# Shaping a minibinder against a DUF386 protein

The target is a DUF386 domain-containing protein from Lentisphaerota.

Target sequence: MIYDNWENLIKYSALMPDAIAVIEKFMAAVTAETPSGSYPLIGNEVKASVFDSKTNPLEKGVFEIHRQYMDLQTMLIGEEINYCRVTSNGLKPTMEFDVEKDYQLFGVDLSGAAKLLLKRNCFVIYFPEEAHLTSSTVNGESQTIKKIVFKIRYQN

Starting binder: MKKEKKLLTIIRLLEQASKQLEKKIEELKKSKNGNKKKKESIIEDILIIIAVFIVAVSKILKEIKEED

Predicted complex (target, then binder):
């Protein structure tokens, strides 16, 4: 997991140079008016998803992993809490891994979880197998948010 | 009523994309011969601006048709 200020994104270009470059270009093109939905960027390698939604109380949350894709997440409007664990070990799966959609869900257990504030000036990267619970409320009250999730194909 | 707001949003998206493209076209015109990587990067910026605009407007137009 990488959690950093947006201005530092360029420091990670050596890990995924084409993905970081197109992500910066996409962020320069989007606005508050950009509708929610999927925006393909590089074939099957990089895709952006824009979400207009509301934050949820923690008790409605689920932990999620991916295996083929990494997440890079940031906000356009509002803020949310993310919880993350370095692995899904110790979490109870609620489904078999979905190979087609590249995810598996787990019940909530915050033991050993890091707590992150996600807002416009920062980003978080979740690598494959890193369990994350996102869009949680900041102060216990639901907020309207606009967030972007980039899916980046992970090479072994 | 909701249709009018969506049409206004399309106009704002067009204005935003137009300004972004104008800026990138000026950068491309000022780019000197022999700086191949810089020209390619500016063209990629232009392509992303166009792609975002097309997808965004398509989504809004689909919503307008579903209200009919």
């Amino acid at each position: 997991m990488i959690y950093d200020n947006w201005e530092n994104l360029i420091k990670y270009s050596a890990l995924m140079p084409d993905a970081i470059a197109v992500i910066e270009k996409f962020m320069a093109a989007v606005t508050a008016e950009t509708p929610s939905g999927s925006y393909p960027l590089i074939g099957n390698e990089v895709k952006a998803s824009v979400f207009d939604s509301k934050t949820n109380p923690l008790e409605k949350g689920v932990f999620e992993i991916h295996r083929q894709y990494m997440d890079l997440q940031t906000m356009l409007i509002g803020e949310e809490i993310n919880y993350c664990r370095v692995t899904s070990n110790g979490l109870k799966p609620t489904m078999e891994f979905d190979v087609e959609k590249d995810y598996q869900l787990f019940g909530v257990d915050l033991s050993g979880a890091a707590k992150l504030l996600l807002k416009r000036n920062c980003f978080v990267i979740y690598f494959p197998e890193e369990a994350h619970l996102t869009s949680s409320t900041v102060n216990g009250e639901s907020q309207t948010i606009k967030k972007i999730v980039f899916k980046i194909r992970y090479q072994n | 009523m909701k249709k009018e707001k969506k049409l206004l949003t399309i106009i704002r998206l067009l204005e935003q994309a137009s300004k972004q493209l104008e800026k990138k076209i000026e950068e491309l015109k000022k780019s000197k011969n022999g700086n191949k990587k810089k020209k390619e990067s500016i063209i990629e910026d232009i392509l992303i601006i166009i792609a975002v605009f097309i997808v965004a407007v398509s989504k809004i137009l689909k919503e307008i048709k579903e209200e009919d």

Every structure and outcome described here is predicted by a model, and none is measured in an experiment.

## Around the target's Lys25 and Thr31

What does Gln20Trp + Asp45Val do to the starting binder? Gln20, on its first helix, hydrogen-bonds to the backbone of target Ala29. Asp45, on its second, forms a salt bridge with target Lys25.

Prediction: Binding is sharply reduced, and the model cannot place the binder reliably. Trading polar partners for hydrophobic side chains may be the cause, though the blame cannot be divided.

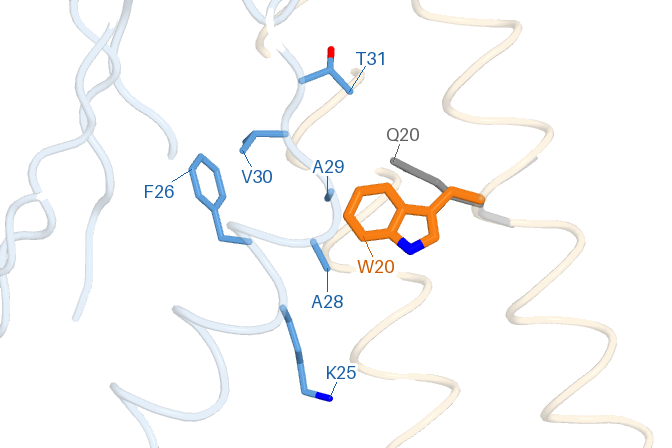
Gln20Trp overlaid on the parent's pose near target Lys25, Phe26 and Ala28 to Thr31, with the old side chain gray, the new one orange and target residues blue. These views use one predicted model apiece and draw its polar contacts as dashes; a bond that most other predictions lack is treated as absent in the text.

How does Ser41Asp fare? Binder Ser41 hydrogen-bonds to target Lys25 through both its side chain and its backbone.

Prediction: The change is computed to be favorable and joins the parent sequence, the best design so far. Asp41 keeps the backbone bond and forms a salt bridge with Lys25, so the gain probably comes from pairing opposite charges.

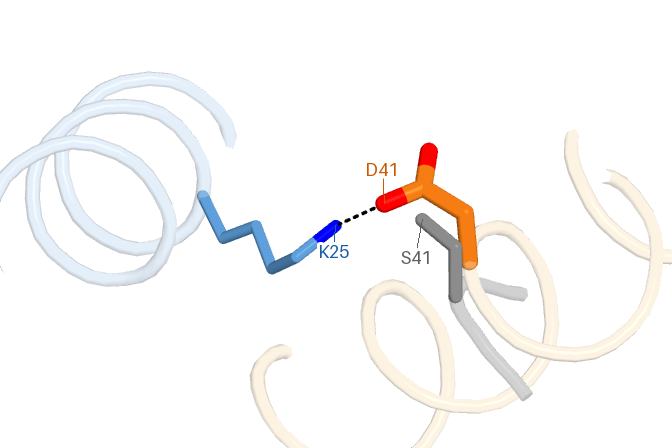
Ser41Asp beside target Lys25.

What follows from Gln16Met + Glu44Ala? Binder Gln16 hydrogen-bonds to target Thr31 and rests against Thr31 and Glu33, while Glu44 lies along target Lys25.

Prediction: The pair scores far below the parent, with no dependable docking geometry. Methionine lacks glutamine's amide, and alanine gives up both reach and charge. Either loss could matter.

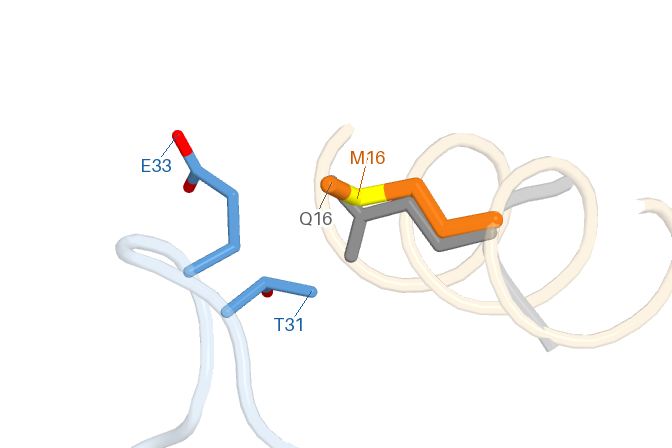
Gln16Met with target Thr31 and Glu33.

## Along the target's Pro35 loop

Where does Lys59Leu lead? Binder Lys59 stretches across target Pro35, Gly37 and Tyr39 and hydrogen-bonds to the backbone of Ser38.

Prediction: It is predicted to weaken binding greatly, leaving the binder's position uncertain. Leucine cannot make the Ser38 bond, which this parent may depend on.

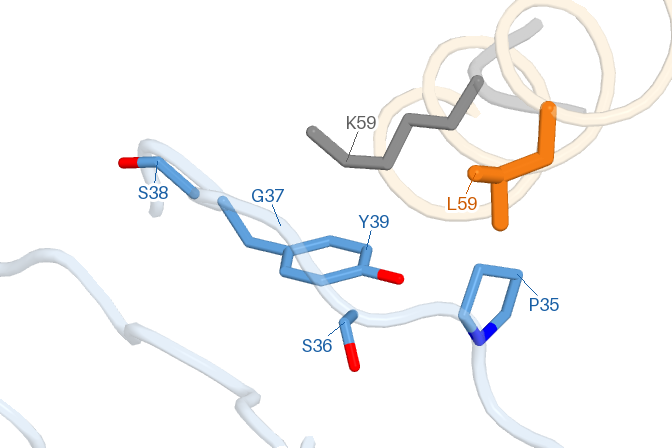
Lys59Leu next to target Pro35 through Tyr39.

What about Gln20Lys + Ile60Phe? Binder Gln20 touches target Ala29 and bonds to its backbone, and Ile60 sits against target Pro35.

Prediction: This variant underperforms badly in silico. Lys20 bonds to the backbone of target Ala28, Ala29 and Val30, and Phe60 still meets Pro35. Elsewhere, binder Ile49 settles against Ala29 while Ile48 loses target Val22. The bulky ring may shift the helix, but the contacts alone do not explain so large a drop.

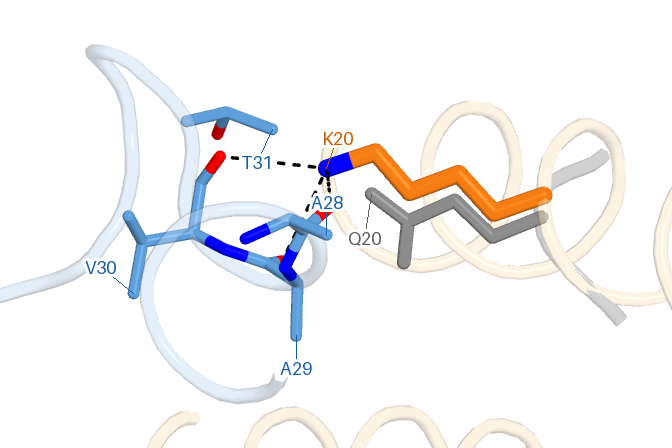
Gln20Lys facing target Ala28 through Thr31.

How does the binder respond to Arg12Lys + Leu13Glu + Val55Pro + Lys59Ile? Its Arg12 and Leu13 both lean on target Glu33, Val55 touches target Tyr39, and Lys59 spans Pro35 to Tyr39.

Prediction: Binding is greatly reduced, and no trustworthy complex emerges. Proline tends to break helices, and Glu13 could repel target Glu33, but this step isolates none of the changes.

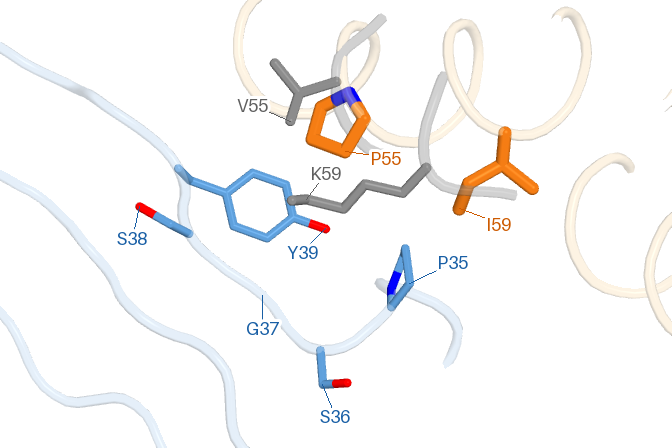
Lys59Ile and Val55Pro overlaid on the parent's pose by target Pro35 through Tyr39.

## Against the target's helix

What is the effect of Ile48Val? Binder Ile48 nestles against target Val22 and Lys25.

Prediction: Binding is essentially unchanged, and the parent keeps isoleucine. The shorter Val48 holds Lys25 but no longer reaches Val22, suggesting that this contact contributes little by itself.

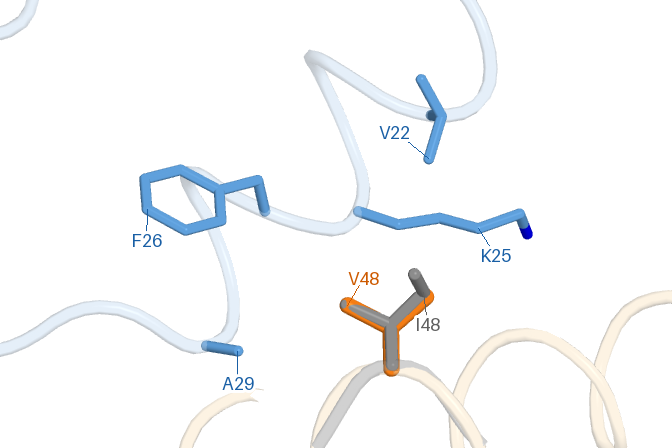
Ile48Val among target Val22, Lys25, Phe26 and Ala29.

What comes of Arg12Pro + Ile49Arg? Binder Arg12 rests on target Glu33, and Ile49 only grazes target Ala29.

Prediction: The combination is computed to be highly unfavorable, and the model settles on no clear arrangement. Proline may disrupt the binder's first helix, or the long, charged arginine may fit poorly beside Ala29.

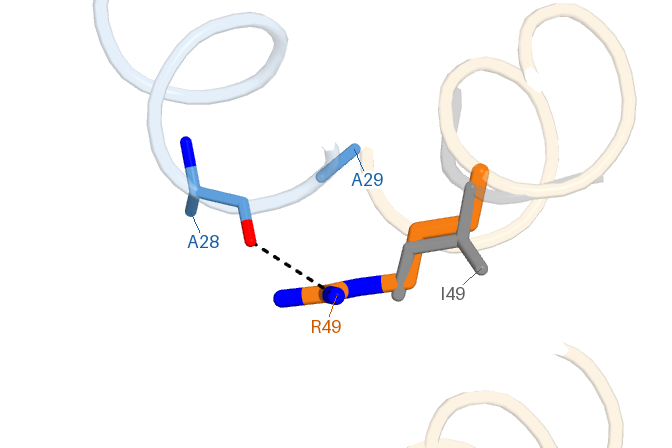
Ile49Arg near target Ala28 and Ala29.

What happens with Glu44Arg? Binder Glu44 runs alongside target Lys25.

Prediction: The variant scores below the parent. Arg44 still lies against Lys25, but binder Ile48 slips off target Val22. Since valine lost that same contact harmlessly, repulsion between arginine and lysine is the likelier explanation.

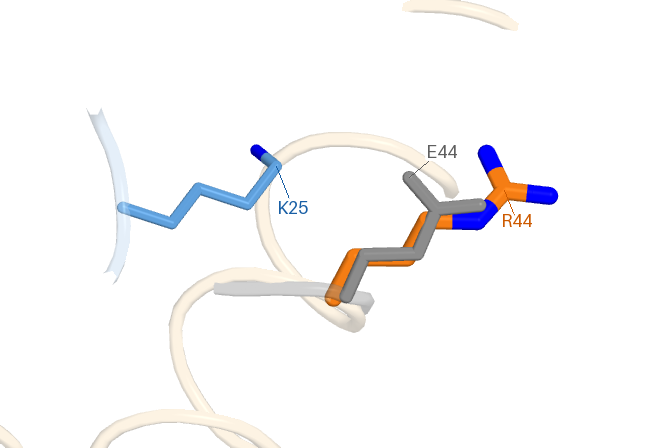
Glu44Arg beside target Lys25.

## Facing the target's Tyr39

How does Val55Ile compare? Binder Val55 sits against the target's Tyr39, on a strand.

Prediction: It outperforms the parent in silico and is carried forward. Ile55 has the same partner, and its extra carbon may cover the aromatic ring more fully.

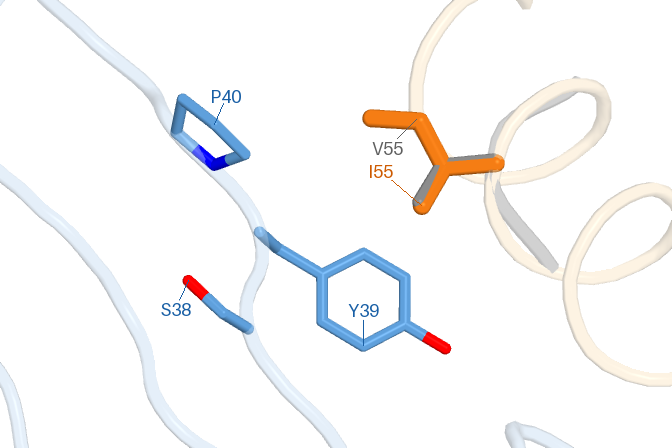
Val55Ile with target Ser38, Tyr39 and Pro40.

What does Ala56Ser + Lys59Leu bring? Binder Ala56 touches target Pro35, while Lys59 covers Pro35, Gly37 and Tyr39 and bonds to the Ser38 backbone.

Prediction: The pair is predicted to strengthen binding and enters the parent sequence. Ser56 keeps Pro35 and adds a hydrogen bond to Tyr39. Leu59 covers the same surface as lysine, without the Ser38 bond.

Lys59Leu alone was strongly unfavorable in the earlier prediction, so context seems decisive. The serine's bond may replace the lost one, though Ile55 is also new since then and could help.

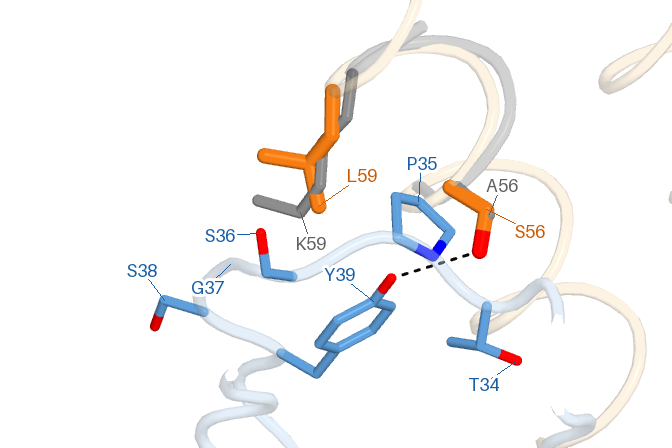
Lys59Leu and Ala56Ser against target Thr34 through Tyr39.

## The rim and center of the interface

What does Thr9Gln do? Binder Thr9 makes only glancing contact with target Glu33.

Prediction: It scores about level with the parent and is set aside. Gln9 reaches far enough to hydrogen-bond to the Glu33 backbone, but a bond at the edge may gain little over one to water.

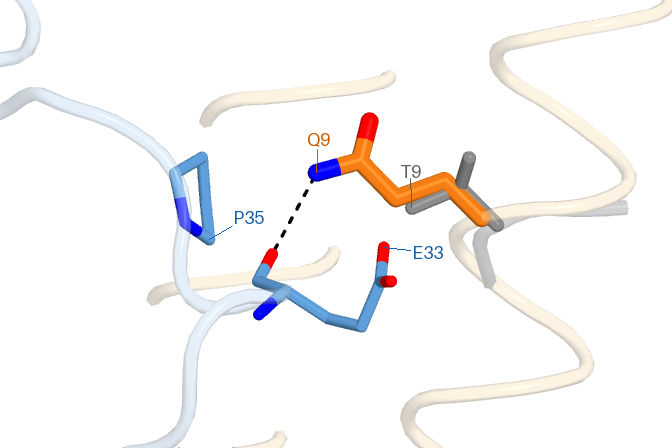
Thr9Gln near target Glu33 and Pro35.

How does Asp41Tyr + Ile48Phe turn out? Binder Asp41 holds target Lys25 by a salt bridge and a backbone hydrogen bond, and Ile48 contacts target Val22 and Lys25.

Prediction: The variant falls far below the parent in silico. Tyr41 hardly reaches Lys25, and binder Glu44 switches from resting on that lysine to a salt bridge with it. Phe48 spreads over target Val22, Lys25, Phe26 and Leu41. Broader contact does not rescue the design, perhaps because the Asp41 anchor is gone or because the ring crowds the site.

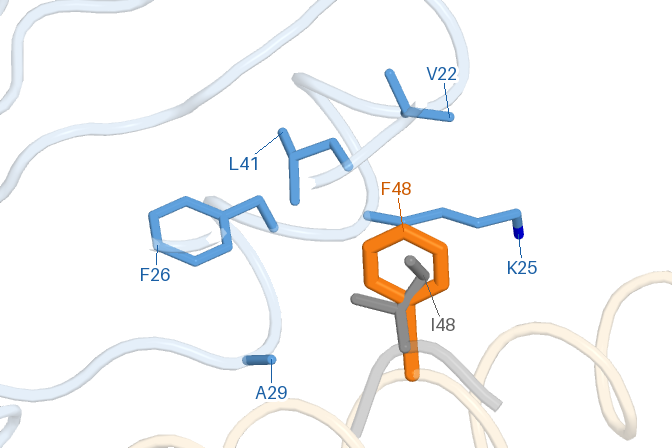
Ile48Phe among target Val22, Lys25, Phe26, Ala29 and Leu41.

What does Gln20Lys do on its own? Binder Gln20 still touches target Ala29 and bonds to its backbone.

Prediction: Binding stays much the same, so the parent stands. Lys20 bonds to the backbone of target Ala28, Ala29 and Val30, where exposed carbonyls at a helix end can suit a positive charge. This tolerance makes Ile60Phe the main suspect in their earlier pairing, although the parent has since changed.

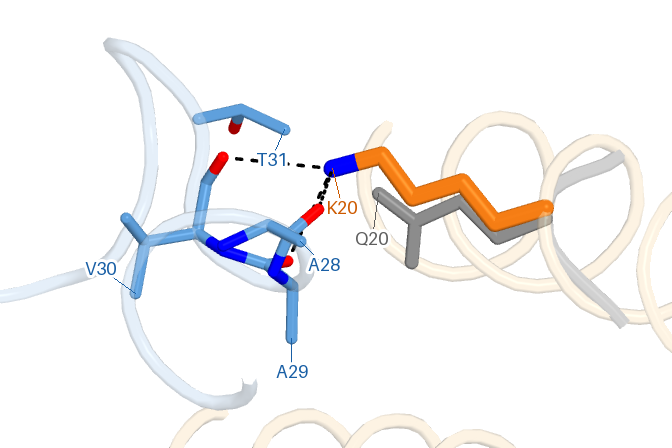
Gln20Lys with target Ala28 through Thr31.

And Glu63Gln? Binder Glu63 has no lasting contact with the target.

Prediction: The change is computed to be neutral and is not kept. Gln63 merely brushes target Pro35 and Ser36, probably too lightly to matter alone.

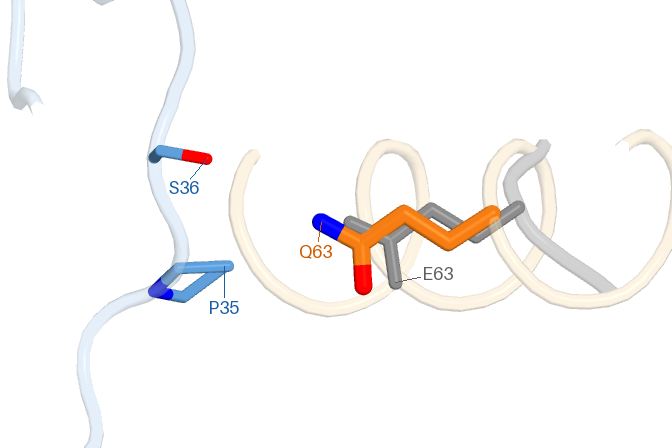
Glu63Gln near target Pro35 and Ser36.

What results from Thr9Gln + Gln20Lys + Asp45Ser + Glu63Gln? On the binder, Thr9 skims target Glu33, Gln20 bonds to target Ala29, Asp45 pairs with target Lys25, and Glu63 has no steady partner.

Prediction: Binding is improved, and the whole set passes into the parent sequence. Gln9 rests on Glu33 and bonds to its backbone, Lys20 engages the backbone from Ala28 to Val30, and Gln63 brushes Pro35 and Ser36. Ser45 lies against Lys25, which gains a salt bridge from binder Glu44 and loses its bond to the backbone of binder Asp41.

Small benefits may add up, or serine may relieve crowding among the acids around Lys25. Asp45Ser is never tried alone, so it cannot take the credit.

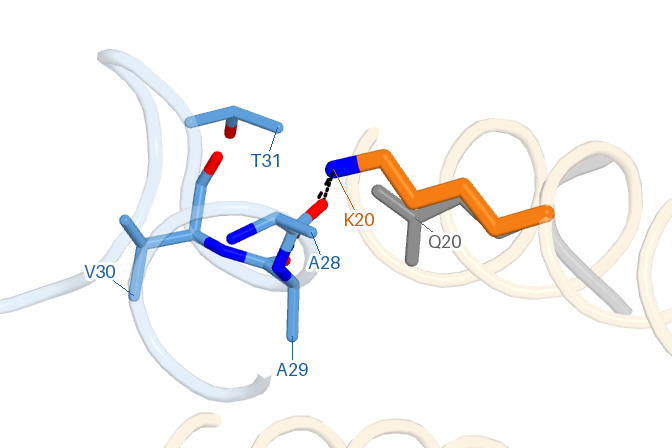
Gln20Lys beside target Ala28 through Thr31.

Where does Gln16Asn + Ile48Val land? Binder Gln16 bonds to target Thr31 and touches both Thr31 and Glu33, while Ile48 meets target Val22 and Lys25.

Prediction: Binding is roughly unchanged, and neither change is adopted. Asn16 touches only Thr31, without the hydrogen bond, and Val48 keeps only Lys25. Those lost contacts appear dispensable in this parent, which cautions against blaming the earlier Gln16Met + Glu44Ala drop on the Thr31 bond alone.

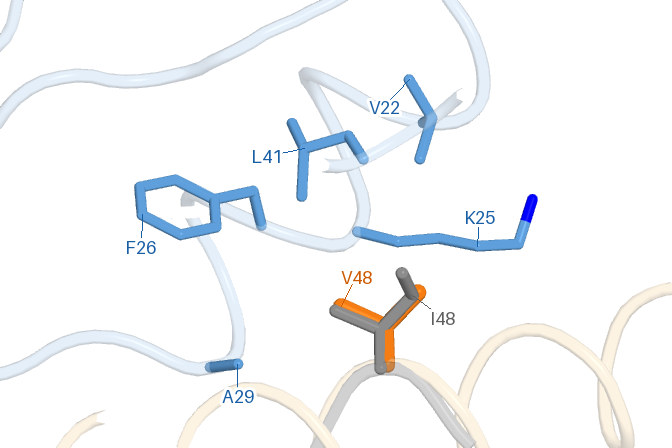
Ile48Val with target Val22, Lys25, Phe26, Ala29 and Leu41.

## The whole interface

The best design carries Thr9Gln + Gln20Lys + Ser41Asp + Asp45Ser + Val55Ile + Ala56Ser + Lys59Leu + Glu63Gln. It scores far above the starting binder in silico, with a confidently modelled interface.

Final binder: MKKEKKLLQIIRLLEQASKKLEKKIEELKKSKNGNKKKKEDIIESILIIIAVFIISVSLILKQIKEED

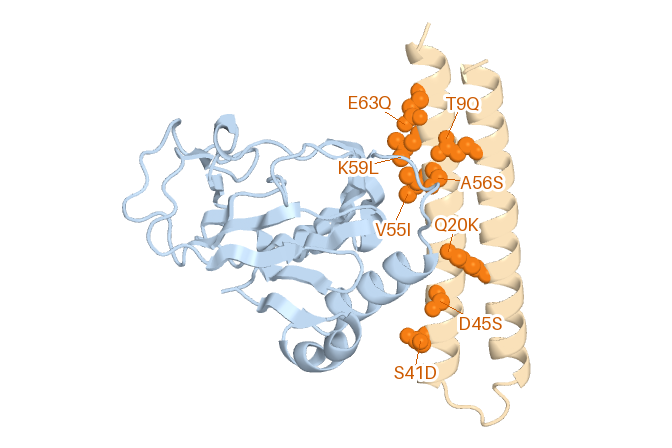
The final complex, with the target pale blue, the binder pale orange and side chains that differ from the start as orange spheres.

Around target Lys25, the predictions favor acidic side chains at binder positions 41 and 44, with serine at 45 in the best combination. Against the target's helix, isoleucine or valine serves at 48, and binder Val52 covers target Phe26 and Ala29.

On the target's Pro35 to Tyr39 surface, they favor aliphatic side chains at binder positions 55, 59 and 60, with a small hydrogen-bonding serine at 56. Leucine at 59 is favored only alongside Ile55 and Ser56.

The binder's first helix supplies a mostly polar rim. Gln9, Arg12 and Leu13 gather around target Glu33, with the arginine forming a salt bridge. Glutamine or asparagine at 16 meets target Thr31, and lysine or glutamine at 20 meets the backbone around Ala29.

The predictions argue against a positive charge at binder position 44. They also disfavor every variant with a helix proline or a new aromatic ring at 20, 41, 48 or 60, though each of these came with other changes and remains only a suspect.